The binder in this run covers a mostly helical surface on a DUF1311 domain-containing protein from Duganella. Hydrophobic side chains are scattered there among acids, bases and amides, with loops along the edge. All structures and binding outcomes come from computer modelling, and none has been measured.

Target sequence: MRQTPRDVLPINHIRRASCIAMFLTSLVPGFSFGADECDKSFPDHMSEVQCINQLNKKLDDELNIAYKAALVVRPEKDQWDIRKNSEQLRKSQRAWLKFKEENCALIGGLEGGSNLSVSEFDSRCLQEETIARTKFLRRIANGEFGG

Starting binder: MEVVKKNFLPLLKALEEVDPEDDFGIENEFRRLKFILRAFEPQIEFIENGGKEFEELDEEEIKALKEIFTVVGKFLEEGQSFEESLKELRAILN

A model of the two together, with the target as the first chain:
């Protein structure tokens, strides 16, 4: 009697859920891009923070270039100009910025601990989000979402 | 004030160079400032709970960090203008 519920329900469900979870974690392909520049030994905590800030600045500069290019893309159809696409992109970019901060703070908190260093997950999350957003903005700038 | 100025004067300069019409660029720089400030939170908590740490922040530096936190919150959460926020940051850092 007891073996039937054990064999059917908990083990199979947990293993399938674990496979789904591992599939989701493999959706972070930007993990290797530029992520190792500050993944090294530092003489003190603030030297690590400064390296991460410099890397984040470089990535933000690339993002800003892509954002400005996406803002000026012109739709071929005047019907879609009624939606004021550049205004909508500006709203989307501001919303993304808030999402990035909150989501990466969540990830940094889930890593946890009482150490005094910048959380690797928080900083890596910020970098990966910025890289992915830059790719998205470049797709807009290249006309990949319309004619 | 050496630790605070080393870490935050470059960020203040970046804020002074942002196009004042670039609302995304301005907010992004304040969120970068917030990120660096958060790196100091564990050190401040440790010292205020009676701890001694490697790069010990003095009382003036802790006060300055808390004041910078306050200005960032005024801008990001309470709607304080960019110009007023920049003026307050200058007063803390210069």
């Amino acid at each position: 009697m007891r073996q039937t519920p054990r064999d059917v329900l908990p083990i199979n469900h947990i293993r399938r859920a674990s496979c789904i979870a591992m599939f989701l974690t493999s959706l972070v392909p930007g993990f290797s891009f530029g992520a190792d520049e500050c993944d090294k030994s530092f003489p003190d905590h603030m030297s690590e923070v400064q390296c991460i800030n410099q890397l984040n600045k470089k990535l933000d500069d690339e993002l800003n270039i892509a954002y400005k290019a996406a803002l000026v893309v012109r739709p071929e159809k005047d019907q879609w100009d009624i939606r004021k696409n550049s205004e909508q992109l500006r709203k989307s970019q501001r919303a993304w910025l808030k999402f990035k901060e909150e989501n990466c703070a969540l990830i940094g908190g889930l890593e946890g601990g009482s150490n005094l260093s910048v959380s690797e997950f928080d900083s890596r999350c910020l970098q990966e989000e910025t890289i992915a957003r830059t790719k998205f903005l470049r797709r807009i700038a290249n006309g990949e979402f319309g004619g | 004030m050496e630790v605070v100025k080393k870490n935050f004067l470059p960020l203040l300069k970046a804020l002074e160079e942002v196009d004042p019409e670039d609302d995304f660029g301005i907010e992004n720089e304040f969120r970068r400032l917030k990120f660096i400030l958060r790196a100091f939170e564990p050190q401040i908590e440790f010292i205020e709970n009676g701890g001694k740490e490697f790069e010990e922040l003095d009382e003036e530096e802790i006060k300055a960090l808390k004041e910078i936190f306050t200005v960032v919150g005024k801008f990001l959460e309470e709607g304080q203008s960019f110009e007023e926020s920049l003026k307050e940051l200058r007063a803390i850092l210069n």

Each trial edits the binder and is compared with the template, the best design so far.

Trial 1 is F24Y/G25L/I36T. F24 sits on the binder's second helix against target L63, Y67, Q93, R94, W96 and L97. G25 has no steady partner, and I36 touches target N53. The design is predicted to bind far better and becomes the template. In a shifted pose, Y24 hydrogen-bonds to target Q93, L25 rests on target Y67, and binder D22 gains a hydrogen bond to Y67. T36 only grazes N53. Fuller coverage of Y67 probably helps, though the edits share the credit.

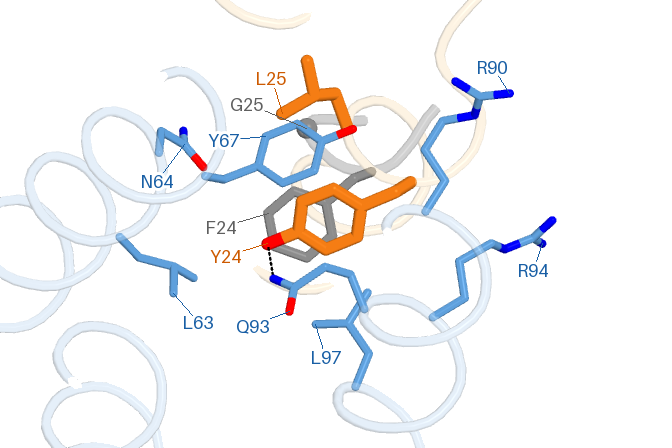
F24Y and G25L near target Y67, Q93 and L97, with old side chains gray, new ones orange and target residues blue. Here and below, any dashes link polar atoms that lie close in one sampled model; the discussion ignores those that don't recur across predictions.

Trial 2, R32Q/F35Y/P42L, changes an arginine paired with target D60, a phenylalanine on target L126 and a proline brushing target L116. It ranks higher, and all three edits carry forward. Q32 stays against D60, L42 finds no steady partner, and Y35 adds contact with target F121 and a hydrogen bond to target E101. Tyrosine may suit this mixed site by offering both a ring and a hydroxyl.

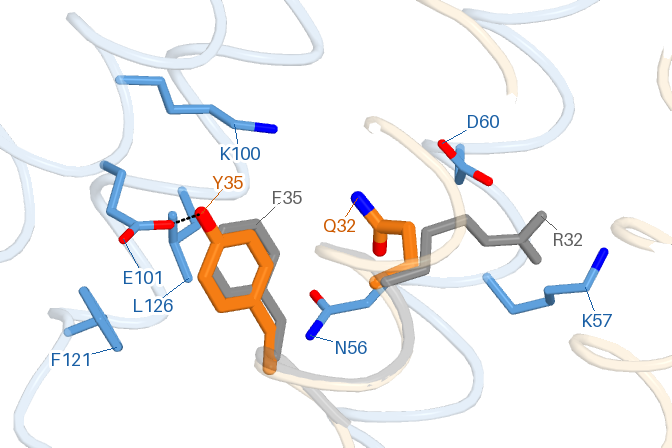
F35Y and R32Q with target D60, E101, F121 and L126.

Trial 3 is Y24H/N28D/K34R. Y24 lies among target Y67, R90, Q93, R94 and L97, N28 hydrogen-bonds to target D60 and N64, and K34 pairs with target E101. The result is a much poorer predicted binder. R34 keeps the salt bridge, but H24 loses the Q93 hydrogen bond, and D28 puts a negative charge beside D60. A smaller ring and charge repulsion could both contribute.

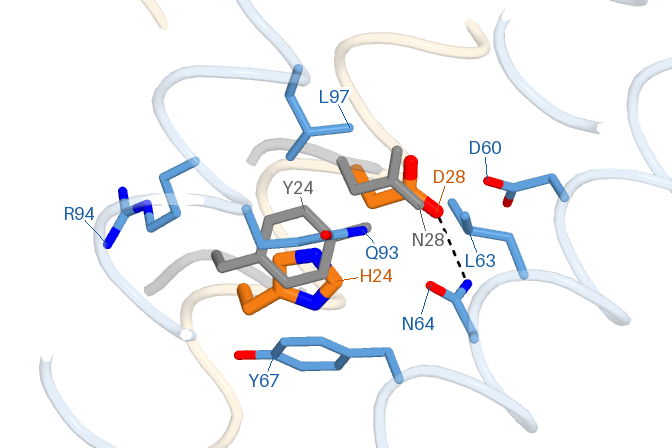
Y24H and N28D with target D60, N64, Y67 and Q93.

In trial 4, V3T/R31N/E56L, the old valine skims target M46 and Q50, the arginine pairs with target E101, and the loop glutamate lies on M46 near target D44. The edits are predicted to be tolerated, but the template stays. T3 remains peripheral, N31 gives up the salt bridge, and L56 keeps M46 without the like-charge pairing. These contacts may matter little, or their changes may cancel.

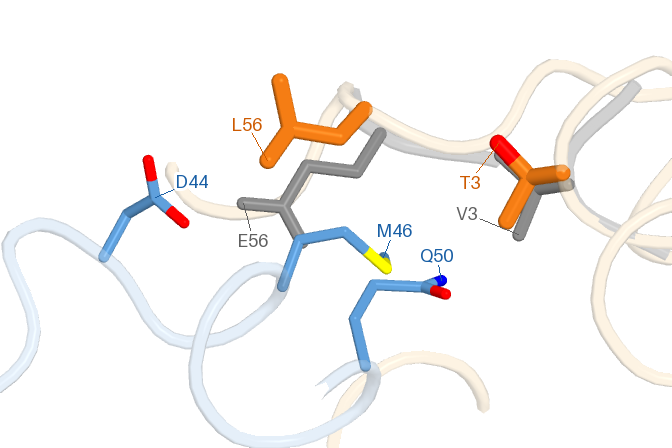
E56L and V3T beside target D44, M46 and Q50.

Trial 5, K6R/R31M/K34A, replaces a lysine on target Q50 and the basic residues paired with target E101. It ranks level with the template and is not kept. The pose shifts, R6 hardly reaches Q50, M31 leans on E101, and A34 has no lasting contact. The salt bridges to E101 appear dispensable.

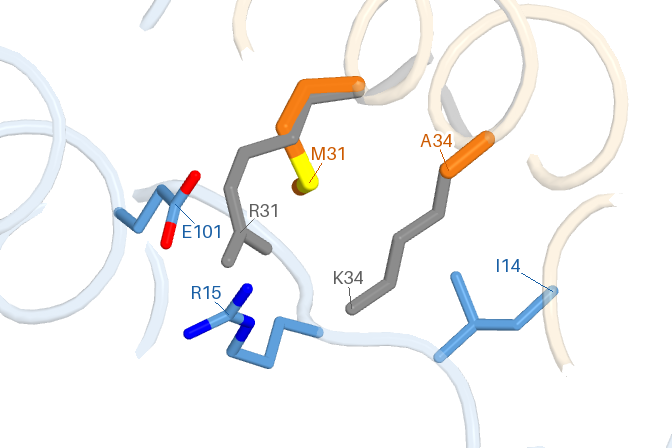
R31M and K34A near target E101, with the old binder overlaid on the new pose.

Trial 6 is D22W/Y24H/K34N. Loop residue D22 hydrogen-bonds to target Y67 and touches target R90, Y24 bonds to target Q93, and K34 pairs with target E101. This design is predicted to bind far worse. The model cannot place it reliably, leaving no new contacts to interpret. Since K34 could be spared earlier, suspicion falls on positions 22 and 24.

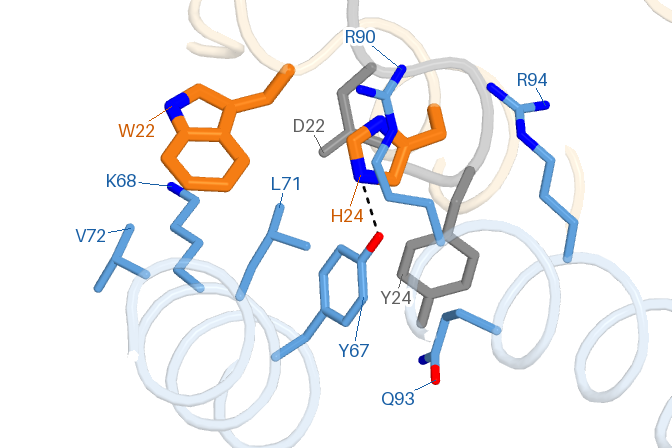
Y24H and D22W with target Y67, R90, Q93 and R94.

Trial 7, D22V/D23T/N28L, alters the aspartate on target Y67, the aspartate paired with target R94, and the asparagine bonded to target D60 and N64. It ranks much lower, with no dependable pose. Valine and leucine side chains cannot hydrogen-bond and threonine carries no charge, so lost polar pairing is a plausible cause.

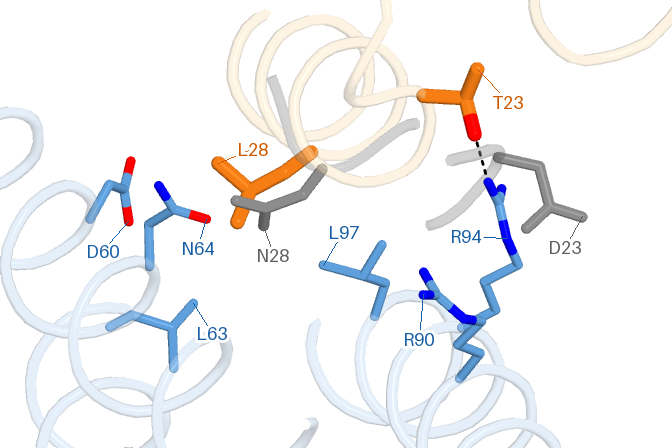
N28L and D23T near target D60, N64 and R94.

Trial 8, Y24Q/N28G/K34Y, revisits the residues bonded to target Q93, D60, N64 and E101. The combination is predicted to be severely damaging, and its placement is uncertain. Glutamine lacks tyrosine's broad face, while glycine removes the amide and tends to loosen a helix. Either could explain the drop.

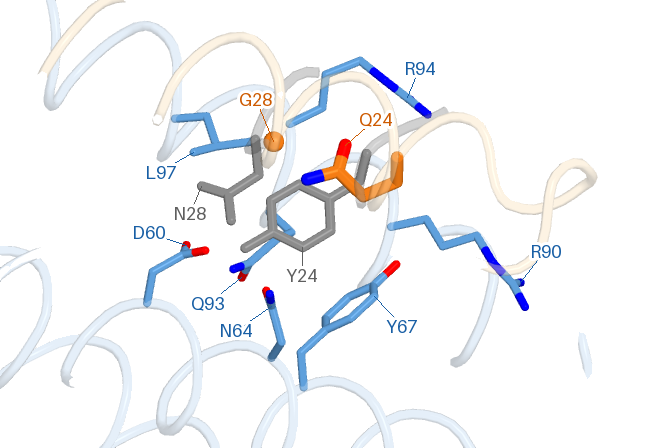
Y24Q and N28G with target D60, N64, Y67 and Q93.

Trial 9 is L25F/R38M/Q43G. L25 rests on target Y67, R38 on target E120 and F121, and Q43 on target H45. The design is a far poorer predicted binder. F25 spreads onto target N64 and K68 while binder Y24 loses target R90 and R94. M38 keeps F121 but drops the E120 salt bridge, and G43 leaves H45. The bulkier ring may displace Y24, though the glycine could also hurt.

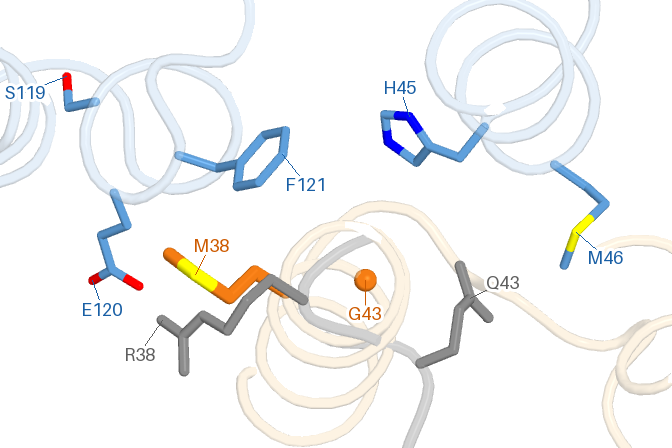
R38M and Q43G near target H45, E120 and F121.

Trial 10, R38G/A39L/E56Q, changes the arginine paired with target E120, an alanine on target V49, and the glutamate near target D44 and M46. Its rank is essentially unchanged, so the template stands. G38 only brushes target S119, L39 extends to target I52, and Q56 hydrogen-bonds to D44. Either R38 contributes little or these gains offset its loss.

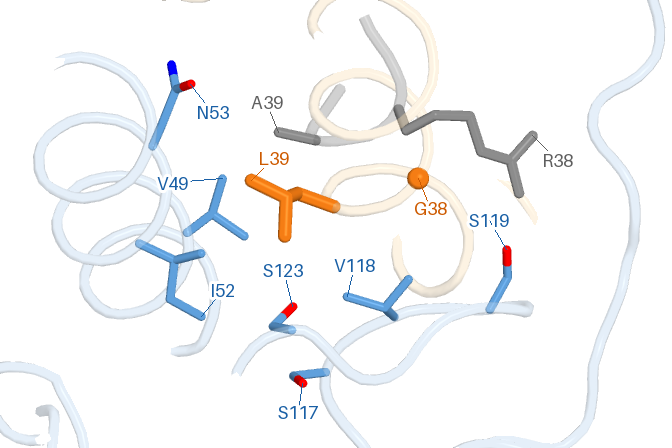
A39L and R38G with target V49, I52 and S119.

Trial 11 is K6Y/D23A/R38N, at residues touching target Q50, R94 and E120/F121, respectively. It is predicted to bind about as well and is set aside. Y6 hydrogen-bonds to target Q54, A23 loses the R94 salt bridge, and N38 bonds to the backbone of E120 and F121. Neither D23 nor R38 looks essential, which points toward positions 22 and 28 in trial 7.

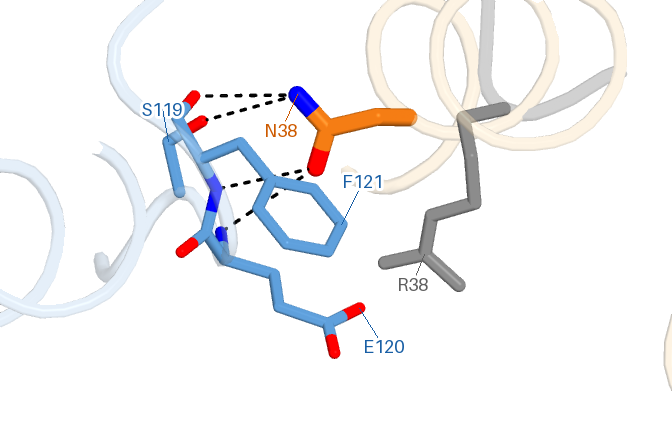
R38N beside target S119, E120 and F121.

In trial 12, N7E/D22V/E56A, N7 on the first helix starts out bonded to target Q50 and N53, D22 to target Y67, and E56 lies on target M46. The edits are predicted to be very damaging. E7 loses the Q50 hydrogen bond, V22 touches Y67 without bonding to it, and A56 loses M46. Binder Y24 also slips from target R90 and R94. D22 may help seat that tyrosine, although its effect is not isolated.

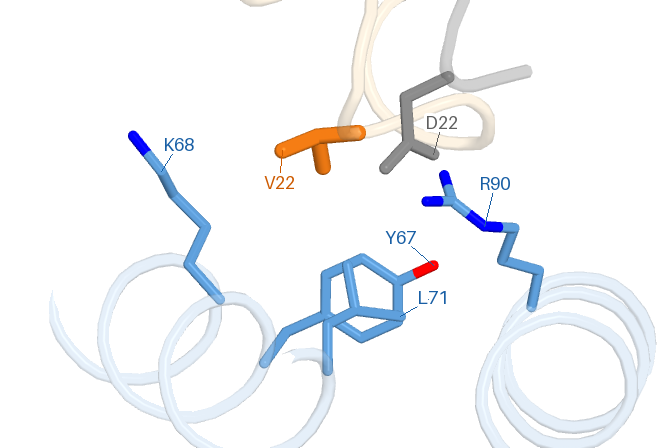
D22V near target Y67 and R90.

Trial 13 is L11Y/Q43K/G50K. L11 touches target K57, Q43 touches target H45, and G50 has no regular partner. The design is predicted to bind better and becomes the template. Y11 stays on K57 and K50 remains unengaged, while K43 lies along target H45 and V49 and forms a salt bridge with target E48. Binder F46, I47 and F54 also close onto H45. Lysine's greasy stem and charged tip plausibly suit this patch, though the other edits may contribute.

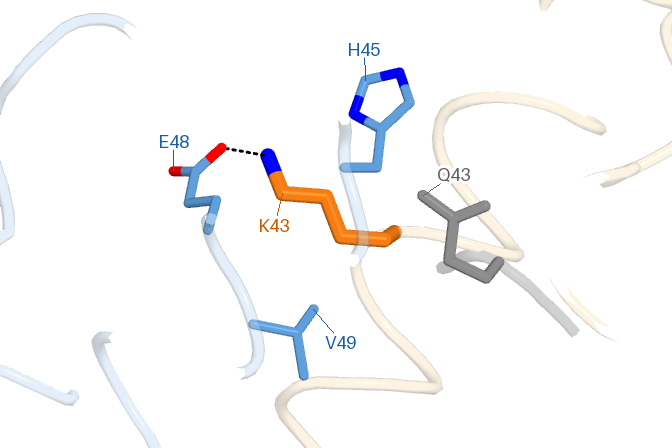
Q43K with target H45, E48 and V49, the old binder overlaid on the new pose.

Trial 14, P10G/E45M/E56A, replaces residues touching target K57, L116 and the D44 to M46 stretch, respectively. It is predicted to be tolerated and is not adopted. G10 and M45 largely let go, and A56 keeps only M46, losing the hydrogen bonds to the target backbone. These contacts seem secondary, making E56A a less likely culprit in trial 12.

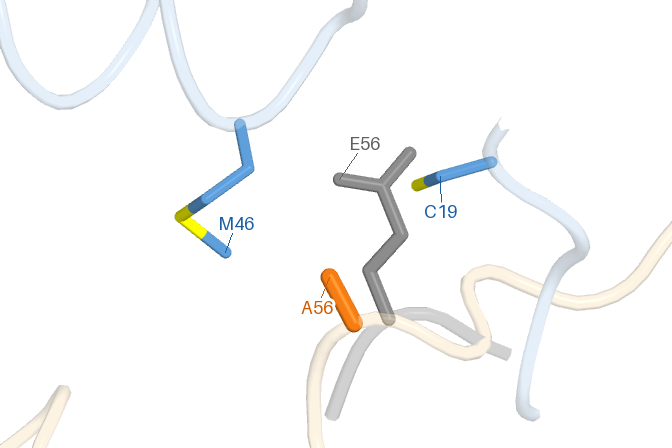
E56A near target M46, with the old binder overlaid on the new pose.

Trial 15 is Y24R/F40M/L42E. Y24 lies among target Y67, Q93, R94 and L97, F40 covers target M46 and V49, and L42 touches target S119. The design ranks lower. M40 keeps its partners, but R24 retains only the like-charged R94, and E42 sits near the acidic target E120 while bonding to its backbone. Lost ring packing and repulsion are the likely costs.

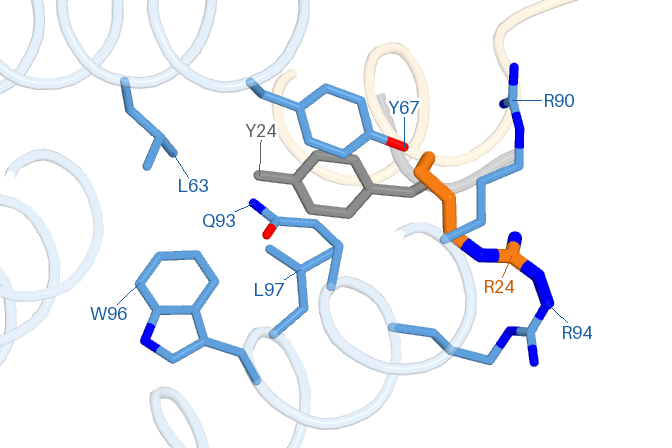
Y24R with target Y67, Q93, R94 and L97.

Trial 16, K34R/Y35R/L42I, changes residues on target E101/F121, L126 and S119, respectively. It is an equally good predicted binder, and the template is retained. R34 keeps the salt bridge and I42 keeps S119. R35 still lies on L126 and hydrogen-bonds to target N56 and the S123 backbone, suggesting that a long side chain with a polar tip can replace the ring.

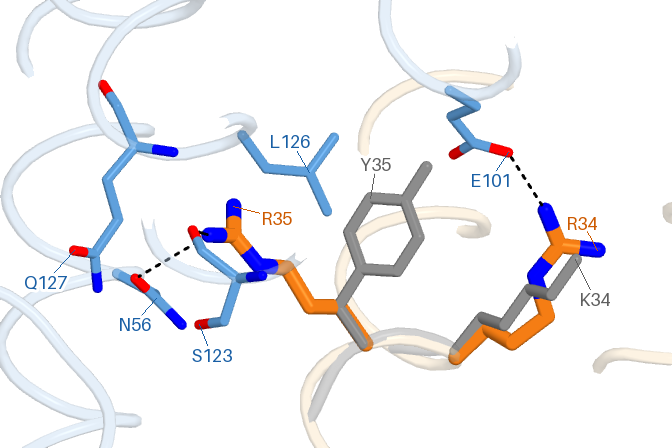
Y35R and K34R near target N56, E101 and L126, with the old binder overlaid on the new pose.

The best design comes from trial 13 and carries L11Y/F24Y/G25L/R32Q/F35Y/I36T/P42L/Q43K/G50K. It is predicted to bind far better than the start, with a confidently modelled interface.

Final binder: MEVVKKNFLPYLKALEEVDPEDDYLIENEFRQLKYTLRAFELKIEFIENKGKEFEELDEEEIKALKEIFTVVGKFLEEGQSFEESLKELRAILN

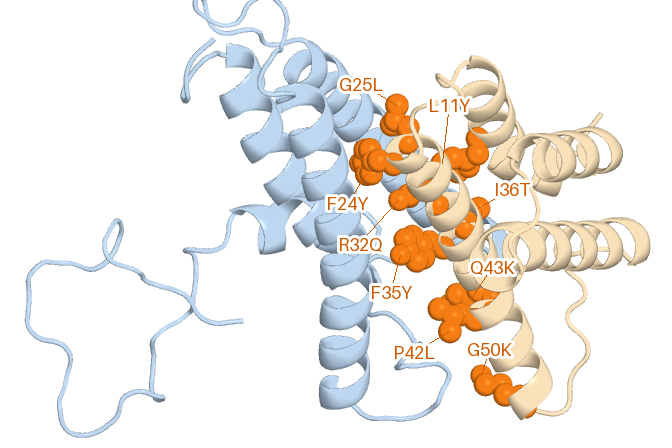
The final complex, with the target pale blue, the binder pale orange and side chains that differ from the start as orange spheres.

The predictions favor, above all, a binder that covers target Y67, Q93, R94 and L97. That means tyrosine at binder position 24, supported by a hydrogen-bonding aspartate at 22 and leucine at 25, with an amide at 28 for target D60 and N64. Every trial that replaced one of these ranked lower, though always alongside other edits.

Elsewhere, the predictions favor lysine at binder position 43 for target E48, hydrophobic packing around target H45 and M46, and a large, polar-tipped residue at 35 over target L126. Binder positions 23, 31, 34, 38 and 56 are more forgiving. The changes to avoid are removing the ring at 24, stripping the polar groups from 22 or 28, and adding like charges beside target D60, R94 or E120.